A tryptophan on a surface loop was the most distinctive residue of this site on the ricin B lectin domain-containing protein from Phlebopus sp. FC_14. The site also offered a run of nonpolar side chains and several acidic ones, and facing it was a 66-residue minibinder.

Target sequence: MSSPLPDGNYRIINVAYGNLDADLIDGYVIGGPTDSPSTTNVWTLKNVGANQVTLLNAYANNFASLFIKDESVAGSQTATTWALVSSKANEYLITVGDAQELAWKLLGPWVGAPVQLEASVKSDTTENWTFEPV

Starting binder: MSRELRRLIRRLRRLLRAARRRGVPVSDPDELERLLEDADESDFETLSPYLEEYSEVQYYWIMRNR

Predicted starting complex, target first:
């Protein structure tokens, strides 16, 4: 089985901070306002293996990728394959690592707040995201 | 230094460099630069507010003139 979600275009909305979605700005994924008129918050999800997806930014035409030094998510021509881990209906952690041990976490409720890779915690709503079809 | 302080310092350095490169009108960039040179754990509370301001101001600056 590939992943829980079909290939397509999505906004990736934070569960804890539902007015913010994943937005690729100045080379990094941050929390941007969901009402942005830009496509910097639109992501093409493609299944590339057993629960392995790539996320291509519609504006920048590059991938959401692990930047290990900062433990951040950055734009890169080299894709990271992410695994979507269901926490409950329609809510997912976006994870990396052999044991899916790191997940995207939105660090705060303000516009521009960084997305950081942190230890996966299914119950942490700041690490949970909904994928809204565009 | 703690992992959290290291991350904050790296993020602030990145935001400061980007703001200067783009001419973003952020508050007190020279003071932030000085604080970052010698930061230790006692500076965490002083540095933390810069993260929110620099990230918000920079977001809207970039989006205004893409």
């Amino acid at each position: 089985m590939s992943s829980p979600l079909p290939d397509g275009n999505y906004r990736i909305i934070n569960v804890a901070y539902g007015n913010l979605d994943a937005d690729l700005i100045d080379g990094y994924v941050i929390g941007g306002p969901t009402d942005s008129p830009s496509t910097t918050n639109v992501w093409t999800l493609k299944n590339v293996g057993a629960n392995q997806v790539t996320l291509l930014n519609a504006y920048a035409n590059n991938f959401a990728s692990l930047f290990i030094k900062d433990e951040s998510v950055a734009g890169s021509q080299t894709a990271t394959t992410w695994a979507l881990v269901s926490s409950k209906a329609n809510e997912y952690l976006i994870t990396v690592g052999d044991a899916q041990e790191l997940a995207w976490k939105l660090l705060g409720p303000w516009v521009g707040a960084p997305v950081q890779l942190e230890a996966s915690v299914k119950s942490d709503t700041t690490e949970n995201w909904t994928f809204e079809p565009v | 230094m703690s992992r959290e302080l290291r991350r904050l310092i790296r993020r602030l350095r990145r935001l400061l460099r980007a703001a200067r490169r783009r001419g973003v009108p952020v508050s007190d960039p020279d003071e932030l630069e000085r604080l970052l040179e010698d930061a230790d754990e006692s500076d965490f509370e002083t540095l933390s507010p810069y993260l929110e301001e620099y990230s918000e101001v920079q977001y809207y600056w970039i989006m205004r003139n893409r």

All structures and binding effects here were computed, and would need experiments to confirm them.

At the start, binder helix 3 lay along that tryptophan, W110, and continued over the target's V111, P33, I30 and I25. Helix 1 presented a row of arginines to the target's D26, D70, E71 and E118. Every swap was made in the binder, on the running best, which at first was this starting design.

The first design combined R to K at position 3, R to I at 21, E to Y at 52 and Y to H at 60, and showed much poorer predicted binding. R3 had formed salt bridges with the target's E71 and E118, whereas lysine only grazed E71. Position 21 lost its bridge to target D26, H60 hardly reached target V111, and Y52 stayed against W110. Any of these losses could have contributed.

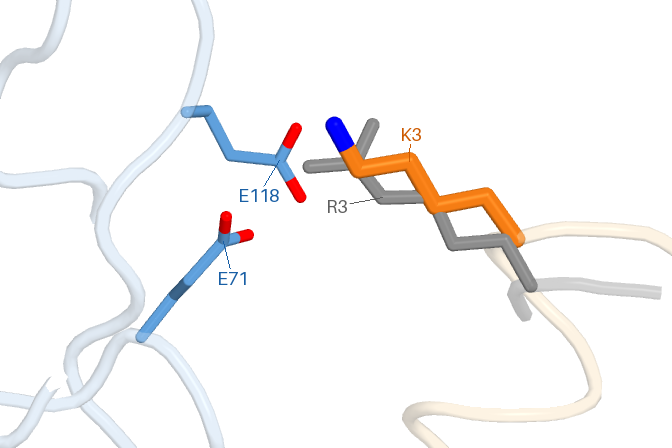
R to K at position 3, with the old side chain gray, the new one orange and target E71 and E118 blue. Each close-up shows one of several predicted models, with close polar atoms joined by dashes; only those that persist from model to model count as bonds in the text.

Relative to the running best, L to M at position 51 with Y to M at 59 made the predicted interaction far weaker. L51 had rested on target W110, and the binder's Y59 had covered target I25, I30, P33 and V111. The variant could not be placed reliably, so I can only suspect that flexible methionines replaced those shapes poorly.

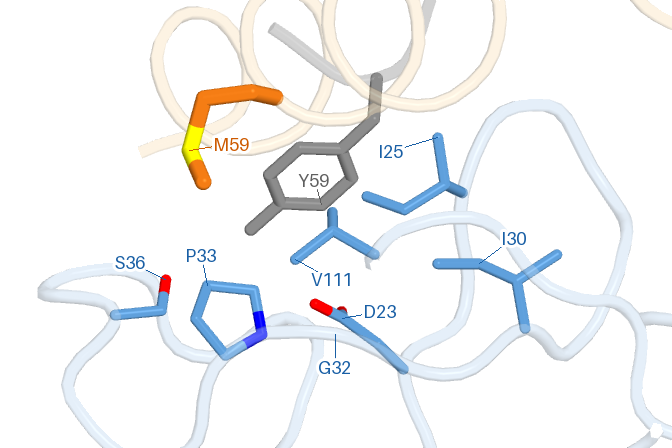
Y to M at position 59, among target I25, I30, P33 and V111.

When S to N at position 55 and Y to M at 59 were introduced, predicted binding declined sharply. S55 had hydrogen-bonded to target W110 and sat against G112. Again no dependable binding mode emerged. The shared methionine cast suspicion on losing the tyrosine ring, though asparagine may also have crowded the target loop.

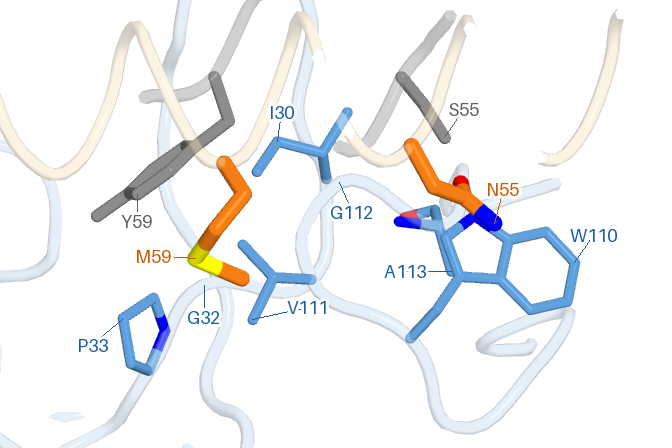
Y to M at position 59 and S to N at 55, overlaid on the earlier pose beside target I30, P33, W110 and V111.

The computed effect of R to M at position 22 with S to R at 55 was a large drop in target engagement. Methionine could not keep R22's salt bridge to target D26, and arginine was a lot to fit where serine had met G112. Both explanations were inferences, since the complex had no trustworthy arrangement.

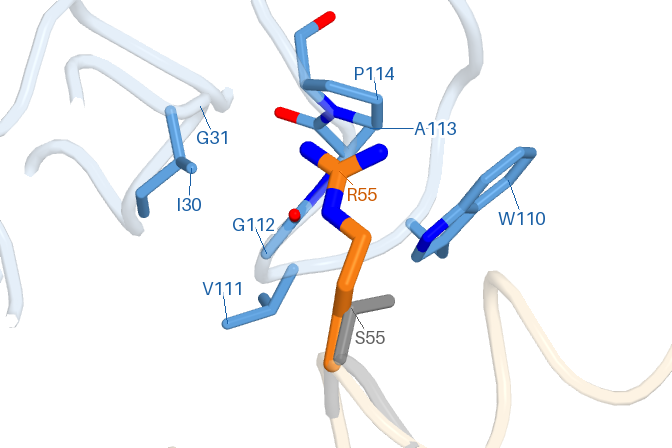
S to R at position 55, overlaid on the earlier pose near target W110, V111 and G112.

With E to Q at position 56 and R to Q at 66, predicted binding came out stronger than for the running best. E56 had leaned on target V111, while glutamine only brushed V111 and W110. At the binder's tail, Q66 kept the hydrogen bond to target S38 and the contact with target Y59. Two charges were gone, but the contacts did not explain the gain. Both swaps were carried forward.

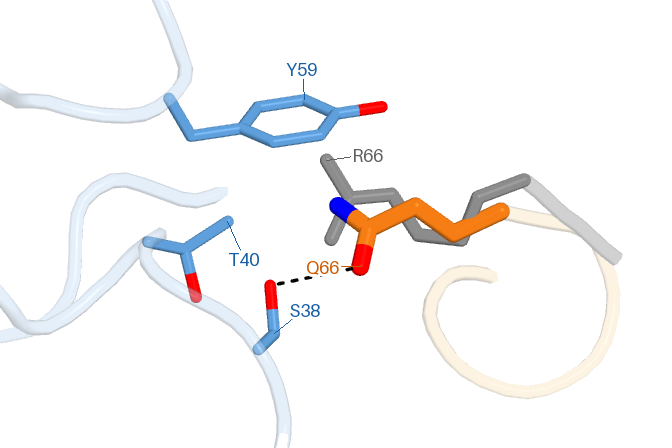
R to Q at position 66, with target S38, T40 and Y59.

The design with R to V at position 7, R to N at 11, V to A at 57 and I to F at 62 showed better predicted binding. F62 kept isoleucine's contacts with target I25 and D26 and also reached target Y59, while the neighbouring binder M63 settled against target S38. V7 gave up salt bridges to target E71 and E118 but still touched Q116, N11 preserved the contacts with target P114 and Q116, and position 57 stayed off the interface.

Elsewhere, the binder's R3 and R10 gained hydrogen bonds to the backbone of target L117 and D70, respectively, and R14 lost its bridge to D70. The broader aromatic contact was a plausible contributor, though it was not isolated. All four swaps were kept.

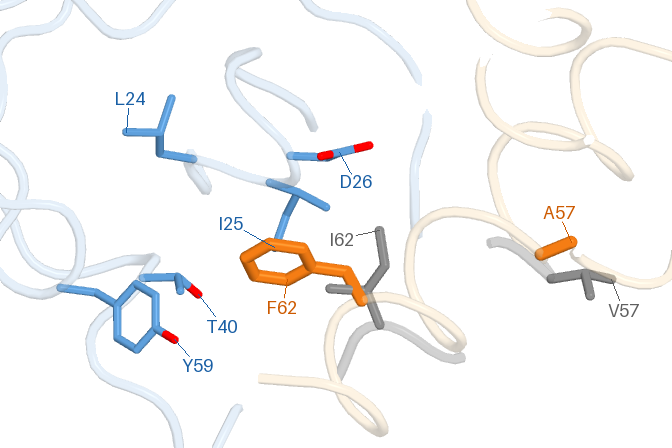
I to F at position 62 and V to A at 57, with target I25, D26 and Y59.

Y to K at position 59 with Y to A at 60 made the modelled interaction far weaker than for the running best. Between them, the two rings had covered target I25, P33 and V111, and the variant found no convincing placement. A charged chain and a methyl group were probably poor cover for that nonpolar patch.

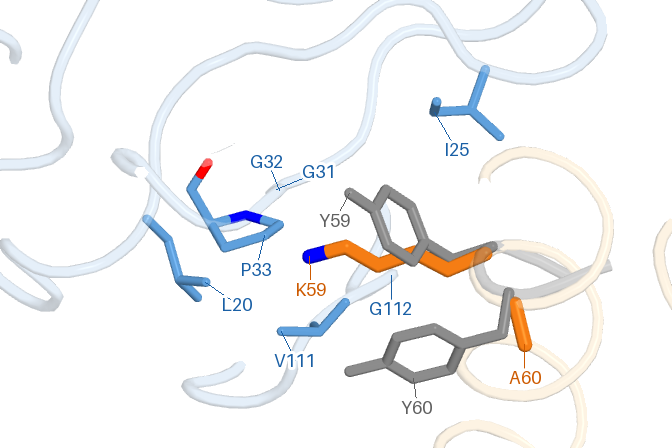
Y to K at position 59 and Y to A at 60, overlaid on the earlier pose by target I25, P33 and V111.

When V to I at position 24, D to G at 28 and S to G at 55 went in, predicted binding improved. The first two sat in a binder loop with no lasting target contact before or after. G55 gave up the hydrogen bond to target W110 and only skimmed V111 and G112, and binder Q56 eased off W110. The contacts offered no clear reason for the gain, though glycine may have made room for the target loop. This design became the running best.

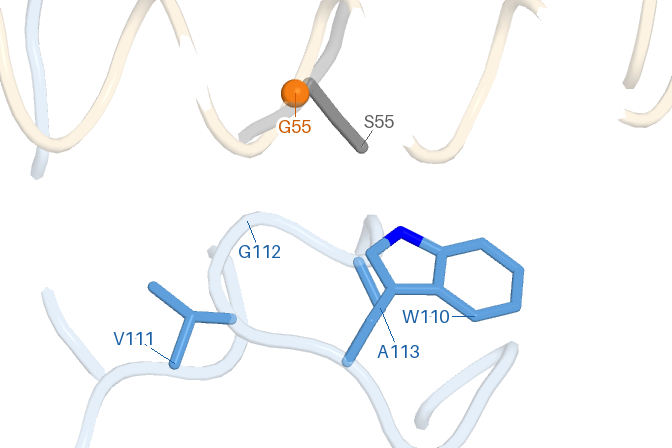
S to G at position 55, beside target W110, V111, G112 and A113.

The predicted effect of L to Y at position 51, E to Q at 52 and M to L at 63 was much reduced engagement. Y51 still met target W110 and P114, and Q52 still met W110, but the shorter, branched L63 scarcely reached target S38 and T40, where methionine had rested. Binder N11 also lost its hydrogen bond to target Q116. New contacts from binder Q56 to target V111 and binder Y59 to target S36 evidently did not compensate.

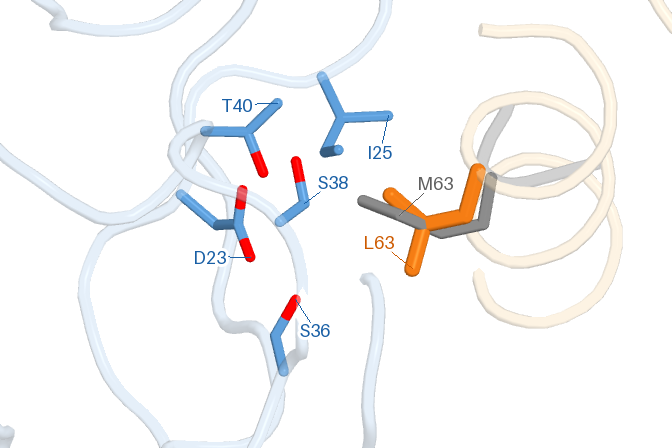
M to L at position 63, with target I25, S36, S38 and T40.

With Q to L at position 56, F to K at 62 and Q to T at 66, computed binding came out far weaker. L56 settled onto target V111, but K62 retained only I25 of phenylalanine's target partners, and T66 touched target Y59 without the hydrogen bond to S38. Binder Y60 and M63 also let go of target V111 and T40, respectively, suggesting that this whole end had loosened.

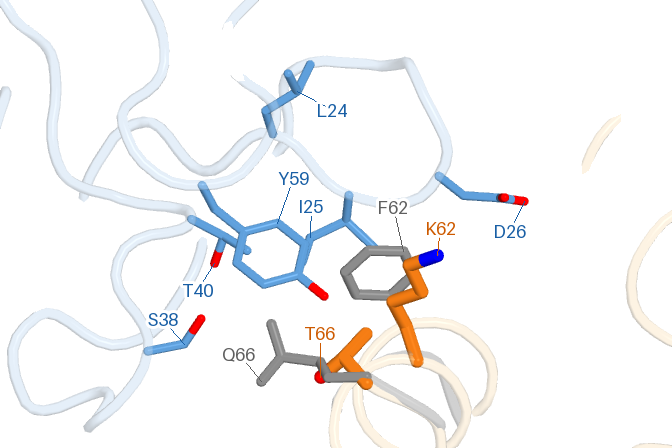
F to K at position 62 and Q to T at 66, with target I25, D26, S38 and Y59.

The design carrying R to E at both positions 3 and 10 showed essentially unchanged predicted binding. Salt bridges to target E71, E118 and D70 disappeared, along with the backbone hydrogen bonds, leaving E3 near target E71 and E10 against D70. I would have expected like charges to cost something, so perhaps these pairs were solvated enough to matter little. The arginines stayed.

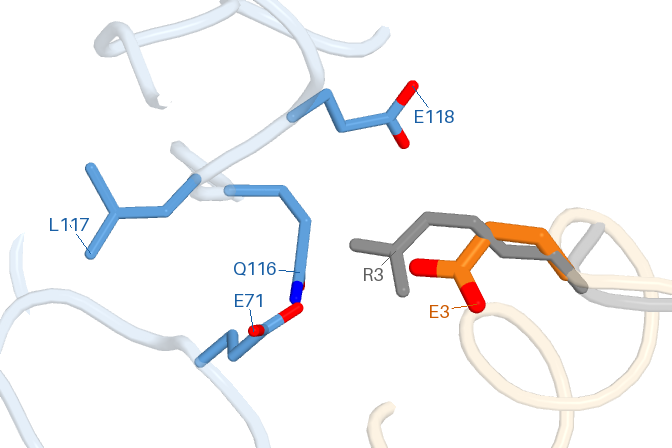
R to E at position 3, near target E71, L117 and E118.

R to M at position 10 with Q to L at 66 made the predicted interaction neither stronger nor weaker. M10 still lay against target D70 and L66 against target Y59, but their predecessors' polar bonds to D70 and S38 were gone. Simple packing seemed to suffice at these positions, and the running best stood.

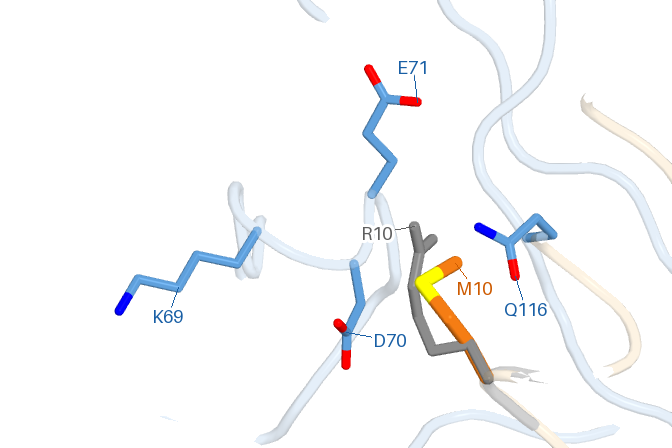
R to M at position 10, near target K69, D70 and E71.

When R to S at position 3 and L to E at 51 were introduced, predicted binding fell steeply, and the binder had no well-defined position on the target. R3's bonds to target E71, E118 and L117 had already looked dispensable. That pointed toward position 51, where a carboxylate replaced a leucine lying on target W110 and P114.

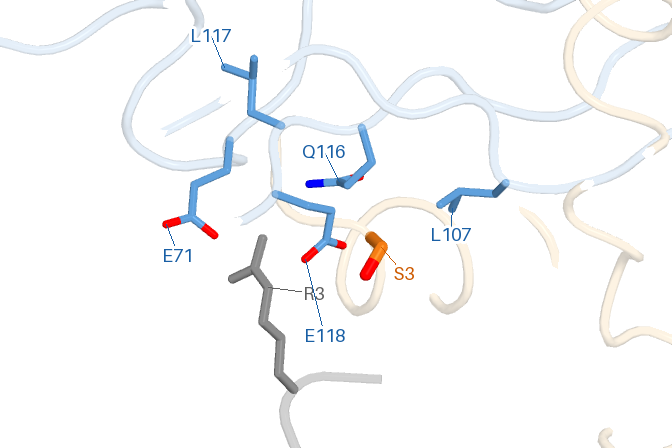
R to S at position 3, overlaid on the earlier pose near target E71, L117 and E118.

Together, A to M at position 18, R to W at 22, Y to R at 59 and F to L at 62 greatly reduced modelled engagement. A18 had just reached target D26, R22 had paired with it, and the two rings had shared target I25. With a salt bridge and both rings removed, and no reliable structure to inspect, the damage could not be apportioned.

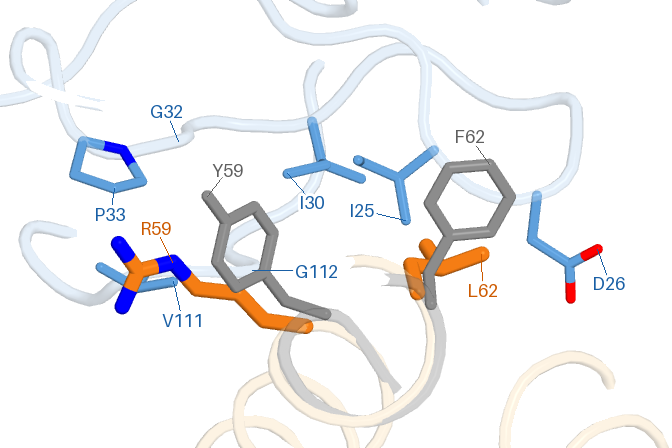
Y to R at position 59 and F to L at 62, overlaid on the earlier pose by target I25, D26, P33 and V111.

With L to P at position 51, Q to K at 58, Y to F at 59 and F to I at 62, predicted binding came out far weaker, and the placement was uncertain. Proline may have disturbed helix 3 beside target W110, and Q58's hydrogen bond to target D26 was also at stake. In such company, the result said little about whether phenylalanine could cover target I25, P33 and V111 as tyrosine had.

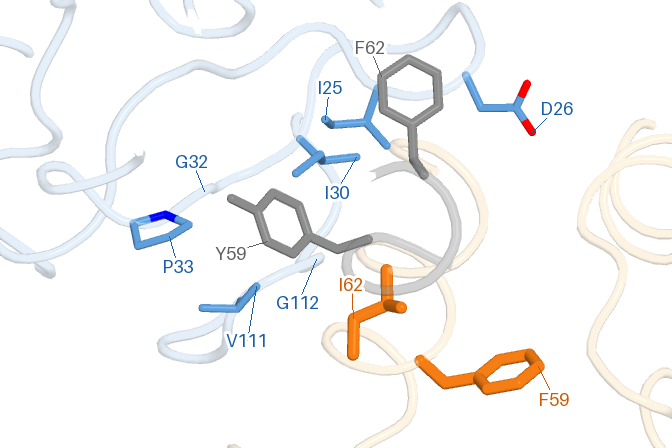
Y to F at position 59 and F to I at 62, overlaid on the earlier pose by target I25, D26, P33 and V111.

The design with L to K at position 51, E to K at 52, Y to K at 60 and Q to M at 66 showed poorer predicted binding. K51 and K52 kept their contacts around target W110, presumably through their hydrocarbon stems, but K60 left target V111. M66 touched target S38 and Y59 without a hydrogen bond, and binder R10 and N11 lost theirs to target D70 and Q116.

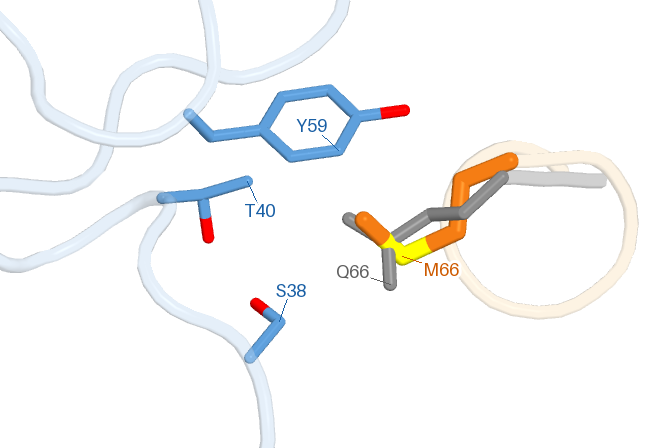
Q to M at position 66, with target S38, T40 and Y59.

Relative to the running best, R to L at position 14 with L to S at 51 made the computed interaction much weaker. L14 still lay on target Y28, but the small serine lost target P114 and hardly met W110. The binder shifted: its M1 and R6 picked up target K69, D70 and E71, while its R3 lost bonds to E71 and L117 and its V7 left Q116. Lost bulk at 51 may have let it slide.

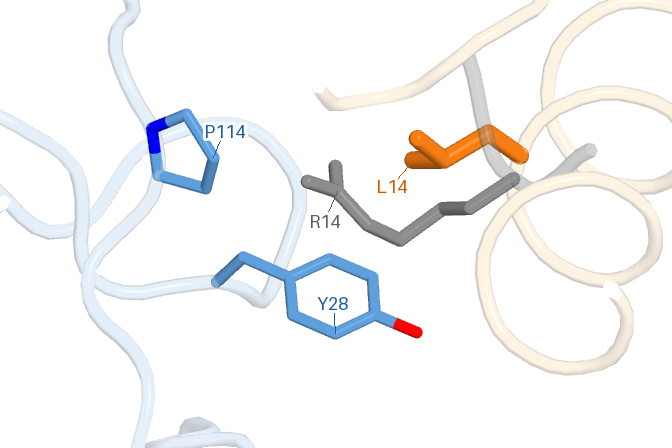
R to L at position 14, with target Y28 and P114.

When R to L at position 10, E to I at 52, Y to L at 59 and Y to R at 60 were introduced, predicted binding declined heavily. L10 and I52 still touched target D70 and W110, respectively. L59 reached target I25, I30 and V111 but missed P33, R60 left V111, and binder M63 lost target T40. Thinner cover of the nonpolar patch probably outweighed a new hydrogen bond from binder Q56 to the V111 backbone.

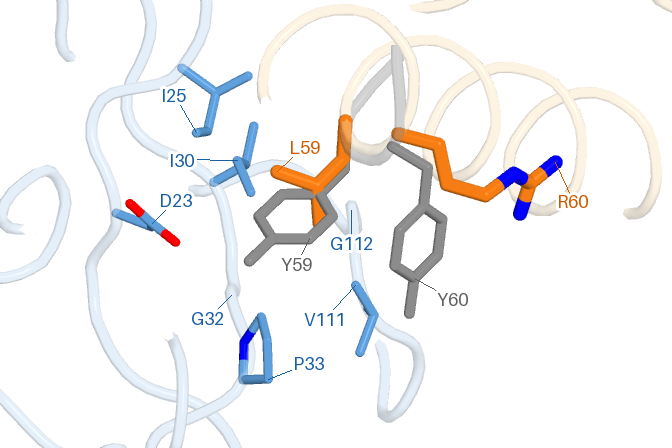
Y to L at position 59 and Y to R at 60, with target I25, I30, P33 and V111.

The best design overall was the one that brought in G55, with a confidently modelled interface and far better predicted binding than the start. It carried V7, N11, I24, G28, G55, Q56, A57, F62 and Q66.

Final binder: MSRELRVLIRNLRRLLRAARRRGIPVSGPDELERLLEDADESDFETLSPYLEEYGQAQYYWFMRNQ

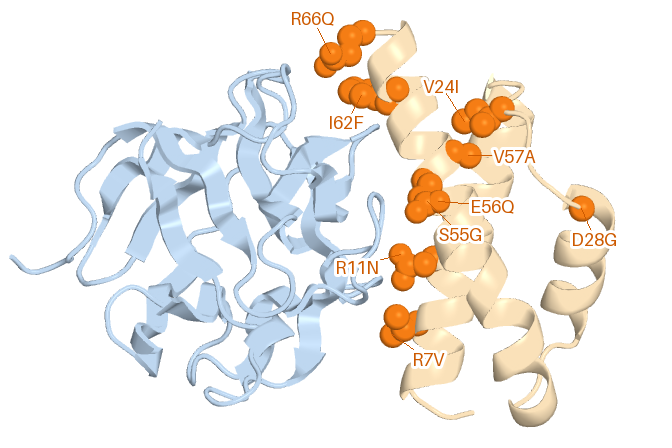
The final complex, with the target pale blue, the binder pale orange and side chains changed from the start as orange spheres.

What the predictions favored, in the end, was a helix that covered the target's nonpolar surface. That meant leucine at binder position 51 against target W110 and P114, tyrosines at 59 and 60 over I25, P33 and V111, phenylalanine at 62 reaching target Y59, and methionine at 63 by target S38 and T40. Every design that replaced one of these fared worse, although none was changed alone. Position 55 did best small, as glycine or serine, and neutral glutamines at 56 and 66 were favored as a pair.

The helix 1 salt bridges to target D70, E71 and E118 looked negotiable, while the bonds from binder R22 and Q58 to target D26 were never shown to be expendable. The predictions argued mainly against trading the helix 3 rings for charged or aliphatic side chains, adding bulk at 55, and putting a small, acidic or helix-breaking residue at 51 beside the tryptophan.